# Mutations in a minibinder against a tail assembly chaperone

An asparagine stood out on our target, a tail assembly chaperone: it lay beside a hydrophobic patch and offered hydrogen bonds to the first helix of an 82-residue minibinder. All the structures and binding outcomes here were computed, not measured.

Target sequence: MSNGEPPAHLGGPWAAPHLPLYLARRQSKGLPPMSTILNLDNIREEADREFGAPVPIQIDKDTVVHLRNATRLRKDVRKDVLKQLDIIKAVNDKSSDDTTEADVDKLTNAVFKILSLAAGRDSKTLLDAIDEDVAVATKILNHWLEETQVGEASSSED

Starting binder: RREELLAESFKAEIRLMLIRMRRAAESEEELESIRRLEREAEFYFENPDVPFPDDFPVSDRNEPLFEFIRDTVREYRRTKRA

Computed backbone of the complex, before any changes:
Amino acid sequence: MSNGEPPAHLGGPWAAPHLPLYLARRQSKGLPPMSTILNLDNIREEADREFGAPVPIQIDKDTVVHLRNATRLRKDVRKDVLKQLDIIKAVNDKSSDDTTEADVDKLTNAVFKILSLAAGRDSKTLLDAIDEDVAVATKILNHWLEETQVGEASSSED
Amino acid sequence: RREELLAESFKAEIRLMLIRMRRAAESEEELESIRRLEREAEFYFENPDVPFPDDFPVSDRNEPLFEFIRDTVREYRRTKRA
């Protein structure tokens, strides 16, 4: 159990993982009888490799927030992200001469909403650090969309 | 769909910057320079085969905006290739 692999994040406040961690422990298949064989960190690494890793954003020296890979979002959350991107497209399709202050608010709100949805439980920390700076928010959104092209990389295997 | 979504995010980044610059503009000459940059940005998003120029005649005040737009479009084009 305690080896060179730190279990640092397993004891965090109950937030996103619903099942107790010991339910995630599956019995080892013929490995040595050490409890360290079934390890949540190893399971996470395998899932990250297969389905896409979180996108880390370092907001200060001591704090990293994580944006979930788009492939790891719940279906309803991903649908909301796509809805916000559709709002962005609708505003982008207007000429600048036709863009109203309400349109600017829609565009801004959509950017922040996507970041909130992607950050999940980290959303308050992320948005507080951004402090309503939309230029920072859009760069983070671009970065997230670039890094979450896992499905595109998988489809390129075709 | 994914490529379209990425393009819209980059367009939004540029659109929001242009709006900030138009609000801060102090003359009609500055506004016209910003309008030219906006049209160039739209052109280069719609015509990915045309290289974005290394420079463009803009006012000294708008040179950082040109550089921002240029770099953002180039970044978009790199991610589209990937």

That asparagine, Asn142, met binder Ser9 and Glu13, while target Asn92 met binder Glu8 and Arg15. Each step was made on, and compared with, the working design, meaning the best so far.

1. The first step changed binder leucine 5 to tyrosine and phenylalanine 68 to serine. Leu5 had rested against target Leu82 and Leu85, while Phe68, in the third helix, grazed Lys139. This variant was predicted to bind far better, and both mutations were kept. Tyr5 retained the packing and hydrogen-bonded to target Asp86, while Ser68 had no lasting contact. The ring may have covered the leucines better, but neither mutation can take the credit alone.

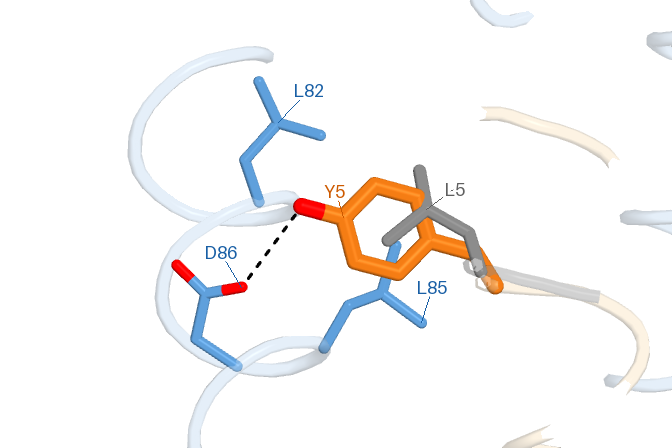
Leucine 5 to tyrosine, with the old side chain gray, the new one orange, and target Leu82, Leu85 and Asp86 blue. The close-ups each come from a single predicted structure, whose polar contacts are dashed; the text follows the consensus of the predictions, so the two can differ.

2. Next came leucine 6 to aspartate, in the binder's first helix, where the leucine lay against target Leu145 and Glu146. This form was modelled to grip far less tightly and was set aside. Asp6 only brushed Leu145, and binder Arg2 lost its hydrogen bond to the backbone of target Thr148. A short, charged side chain probably made a poor cover for this hydrophobic spot.

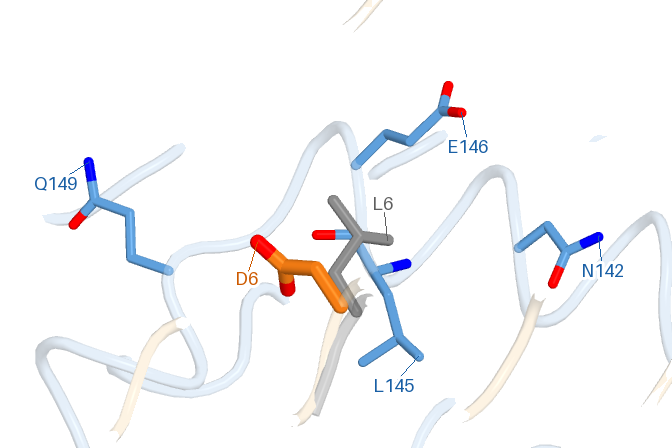
Leucine 6 to aspartate, beside target Leu145 and Glu146.

3. Binder Glu8 leaned on target Lys89 and hydrogen-bonded to Asn92, close to the like-charged Asp93. With glutamate 8 to serine included, the binder was expected to underperform the working design, so glutamate stayed. Ser8 held both partners and added a hydrogen bond to the Lys89 backbone, leaving the decline unexplained by the contacts.

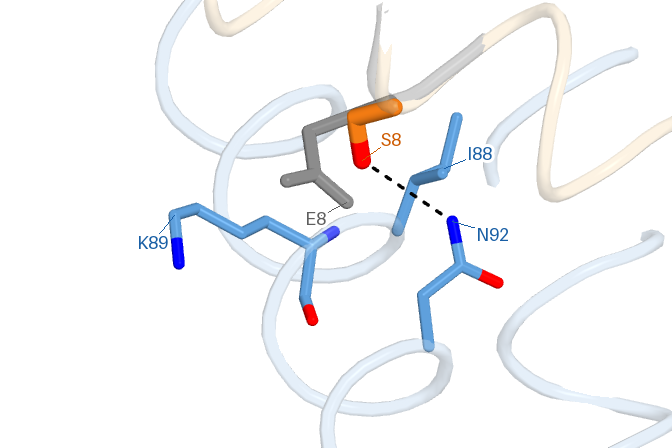
Glutamate 8 to serine, with target Ile88, Lys89 and Asn92.

4. At the binder's tip, this step changed arginine 1 to serine. Arg1 had paired with target Asp86 at the start, but had no stable partner in the working design. The serine variant was predicted to bind better and was carried forward. Ser1 merely grazed target Gly151, so the benefit may have come from shedding a long, unpaired charged side chain.

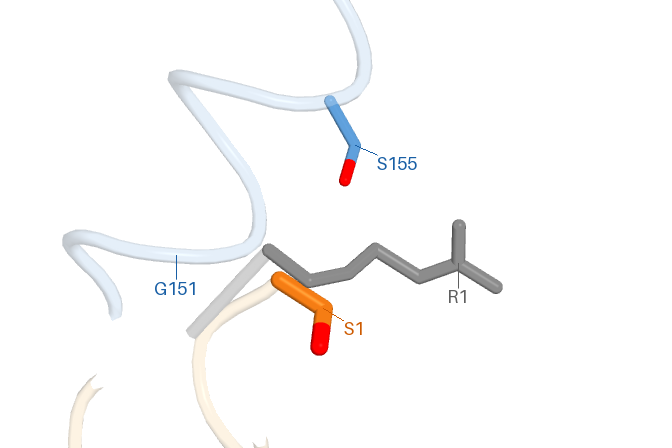
Arginine 1 to serine, near target Gly151 and Ser155.

5. Back in the first helix, lysine 11 to aspartate replaced a residue that lightly touched target Asn92. The computed grip of this form was far weaker, and lysine was retained. Asp11 settled against Asn92, while binder Leu6 lost contact with target Asn142. Reversing the charge near binder Glu8 and target Asp93 may have crowded negative charges together.

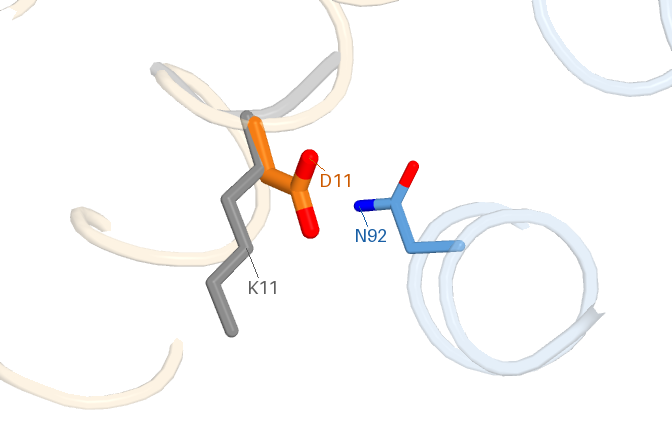
Lysine 11 to aspartate, beside target Asn92.

6. Binder Ala12 set its methyl group against target Leu107. With alanine 12 to leucine in place, the binder was predicted to trail the working design, and the mutation was dropped. Leu12 reached target Ile88 and Thr138 as well, but binder Ser9 came off target Leu141, and binder Leu16 off Leu107. The extra bulk seemed to push its neighbours away from the target.

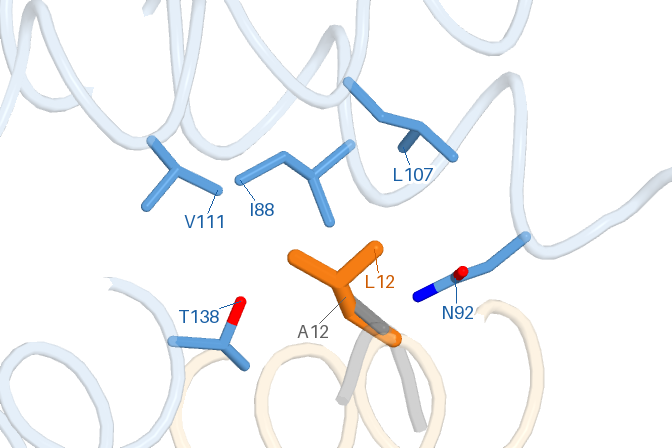
Alanine 12 to leucine, among target Ile88, Leu107 and Thr138.

7. Serine 9 to tyrosine altered a binder residue that touched target Leu141 and hydrogen-bonded to Asn142. This variant was modelled to bind far worse, so serine remained. Tyr9 spread over target Leu141, Asn142 and Leu145 and bonded to the Thr138 backbone. However, the bond to Asn142 vanished, and binder Leu6 and Ala12 lost packing. The ring was probably too large for this space.

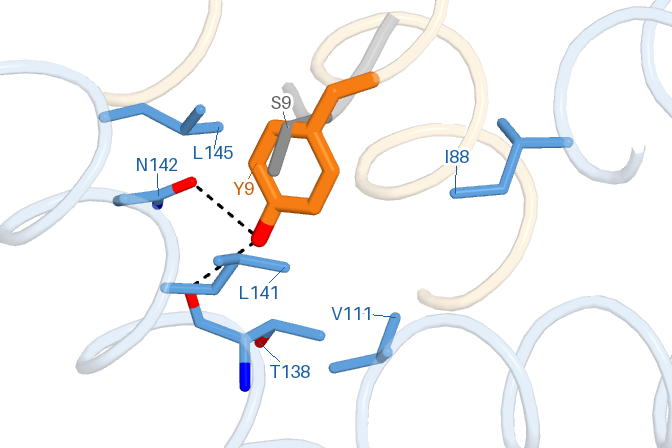
Serine 9 to tyrosine, with target Thr138, Leu141, Asn142 and Leu145.

8. This step changed tyrosine 5 to glutamine, where the binder's ring covered target Leu82 and Leu85 and bonded to Asp86. The glutamine form was predicted to hold less tightly and was not kept. Of those partners, Gln5 retained only Leu85, suggesting that a flexible polar chain could not replace a broad hydrophobic face.

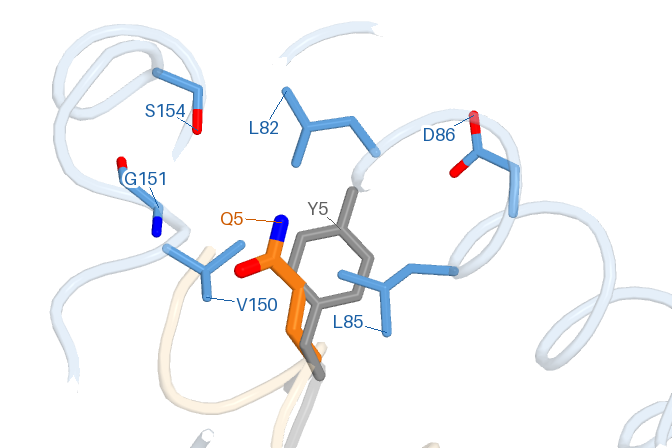
Tyrosine 5 to glutamine, near target Leu82, Leu85 and Asp86.

9. Binder Phe10 lay against target Asn142 and made a backbone hydrogen bond with it. Carrying phenylalanine 10 to glutamine, the binder was expected to outbind the working design by a wide margin, and it took over that role. Gln10 hardly met Asn142, but binder Met17 now reached target Val134 and Ala135, and binder Arg15 gained a hydrogen bond to target Asn92. Although some packing was lost elsewhere, removing a ring from this polar edge may have let the helix sit better.

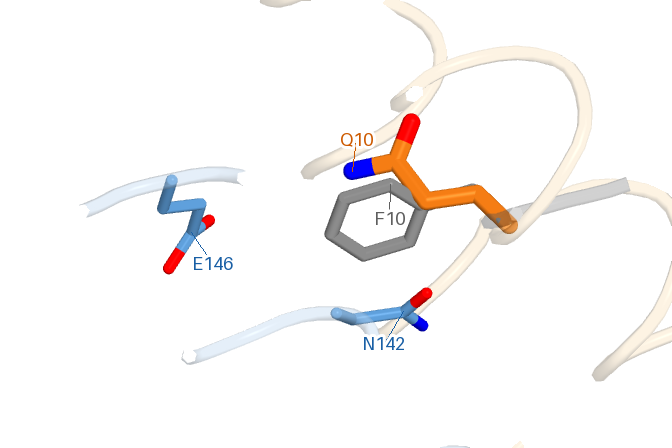
Phenylalanine 10 to glutamine, beside target Asn142 and Glu146.

10. Then came alanine 12 to proline, at the binder's small contact with target Leu107. This variant was predicted to bind far worse and was discarded. No reliable bound arrangement emerged, so there were no new contacts to read. Proline lacks the backbone hydrogen that a helix uses for bonding, and it likely distorted the main binding helix.

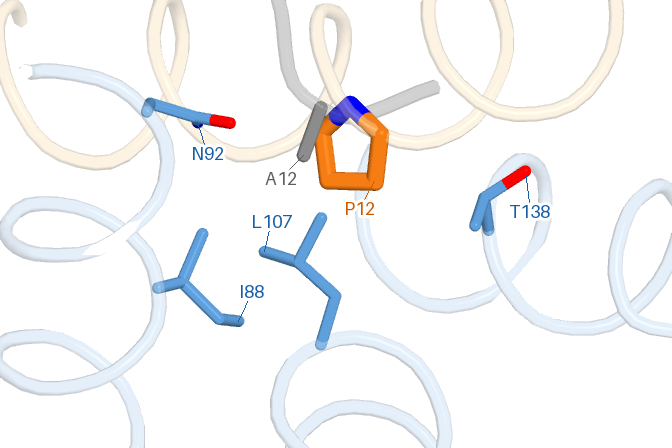
Alanine 12 to proline, with target Ile88, Asn92, Leu107 and Thr138.

11. Glutamine 10 to histidine changed a binder residue that only skimmed target Asn142. The histidine form had a looser predicted grip, so glutamine stayed. His10 pressed against Asn142 and hydrogen-bonded to it, yet the contacts that binder Met17 and Arg15 had gained in step 9 disappeared. As with phenylalanine, a ring here seemed to gain local contact at a cost further along the helix.

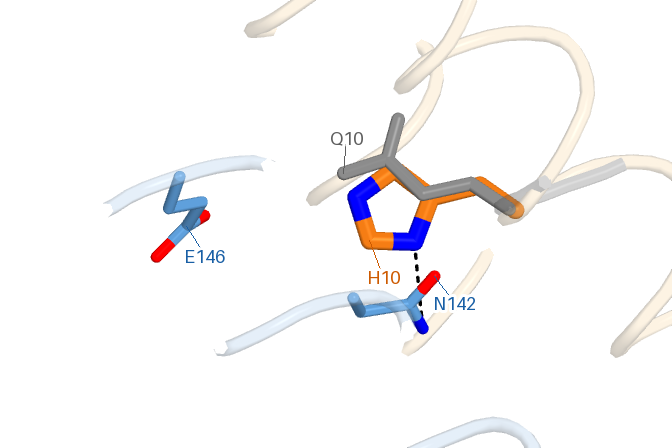
Glutamine 10 to histidine, beside target Asn142 and Glu146.

12. Glutamate 8 to lysine reversed the binder's charge beside its target partners Lys89 and Asn92. As long as lysine was present, the binder was expected to fall far behind the working design, which stood unchanged. Lys8 formed a salt bridge with target Asp93 but lost the side-chain hydrogen bond to Asn92, as did binder Arg15. Those losses, with a positive charge placed against Lys89, probably outweighed the new pairing.

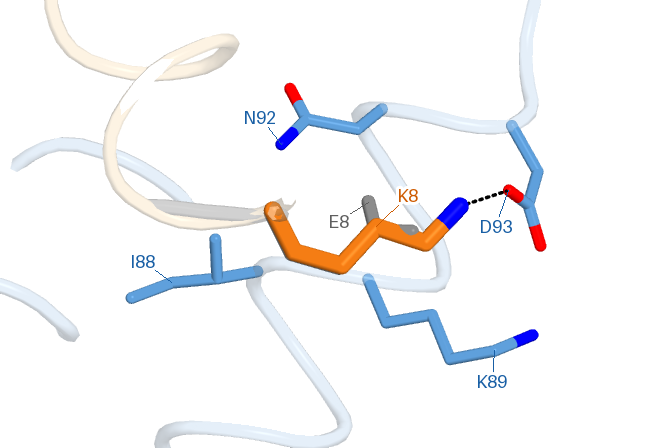
Glutamate 8 to lysine, with target Lys89, Asn92 and Asp93.

13. Tyrosine 5 to phenylalanine removed the hydroxyl from a binder ring that by now lay on target Leu82, Leu85 and Val150, without the Asp86 bond. This variant was predicted to bind about as well, and tyrosine was left in place. Phe5 covered the same residues, suggesting that the ring mattered more than its hydroxyl.

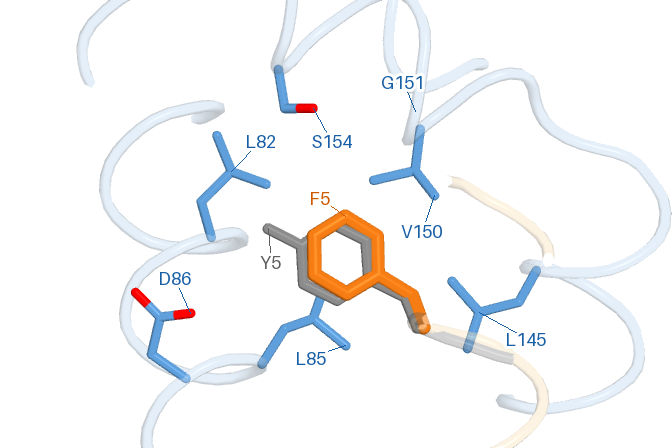
Tyrosine 5 to phenylalanine, among target Leu82, Leu85 and Val150.

14. Far along the binder's first helix, arginine 23 to alanine replaced the salt-bridge partner of target Glu101. This form was computed to grip less tightly and was passed over. Ala23 made no sustained contact, and binder Met17 slipped off target Val134 and Ala135. The charge pair probably helped to anchor this end of the helix.

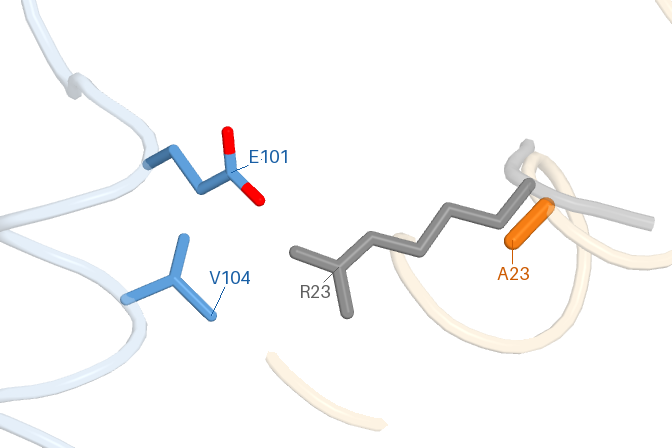
Arginine 23 to alanine, near target Glu101 and Val104.

15. This step combined leucine 6 to isoleucine with glutamate 8 to leucine. Binder Leu6 had touched target Asn142, Leu145 and Glu146, while Glu8 engaged Lys89 and Asn92. With both mutations included, the binder was predicted to underperform the working design, and neither was kept. Ile6 no longer reached Asn142, and Leu8 could not offer Asn92 a side-chain hydrogen bond. Either loss could have contributed.

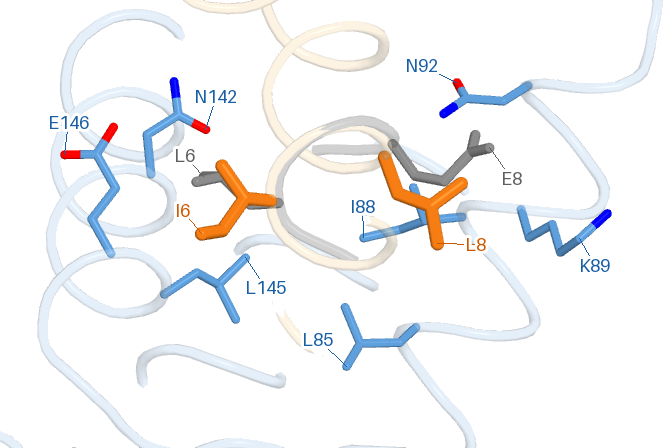
Leucine 6 to isoleucine and glutamate 8 to leucine, with target Lys89, Asn92, Asn142 and Leu145.

16. Serine 9 to leucine removed a binder hydroxyl that bonded to target Asn142. The leucine variant was modelled to bind worse, so serine stayed. Leu9 lay against target Leu141, Asn142 and Leu145, but binder Met17 lost its packing, and binder Arg20 its salt bridge with target Asp133. As with tyrosine, added bulk apparently cost a hydrogen bond and unsettled the helix.

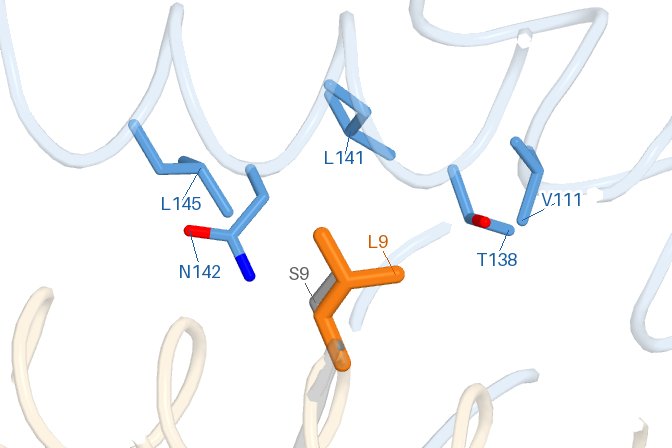
Serine 9 to leucine, among target Leu141, Asn142 and Leu145.

The best design overall came from step 9 and was predicted to bind far better than the start. It carried arginine 1 to serine, leucine 5 to tyrosine, phenylalanine 10 to glutamine and phenylalanine 68 to serine.

Final binder: SREEYLAESQKAEIRLMLIRMRRAAESEEELESIRRLEREAEFYFENPDVPFPDDFPVSDRNEPLFESIRDTVREYRRTKRA

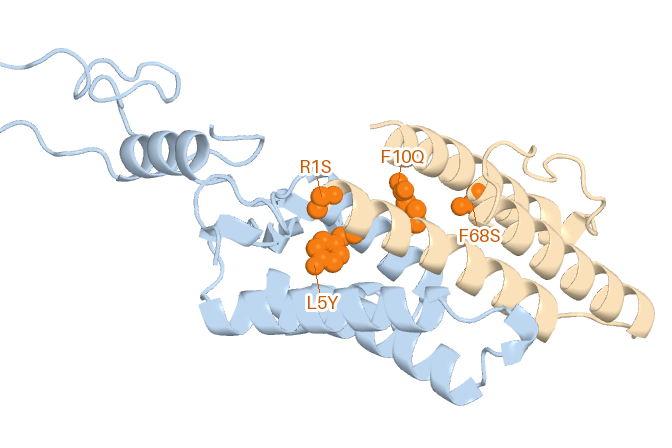
The whole final complex, with the target pale blue, the binder pale orange and the side chains that differ from the start as orange spheres.

So what did this target want from a binder? The predictions favored an interface carried by one closely seated helix. Its hydrophobic face had an aromatic ring at position 5 over target Leu82, Leu85 and Val150, leucine at 6 against Leu145, and a small alanine at 12 against Leu107. Its polar positions did best with glutamate at 8 and lysine at 11 by target Asn92, serine at 9 for Asn142, and arginine at 23 for Glu101. Serine at 1 and glutamine at 10 were favored despite making little contact. Binder Glu13, Arg15, Leu16, Met17 and Arg20 also lined the modelled interface, though they were never varied.

The predictions argued against bulk at binder positions 9 and 12, proline at 12, rings at 10, aspartate at 6, and charge reversal at 8 or 11. A side chain that gained contacts of its own often cost the rest of the helix some of theirs, and the computed outcomes favored the fit of the whole.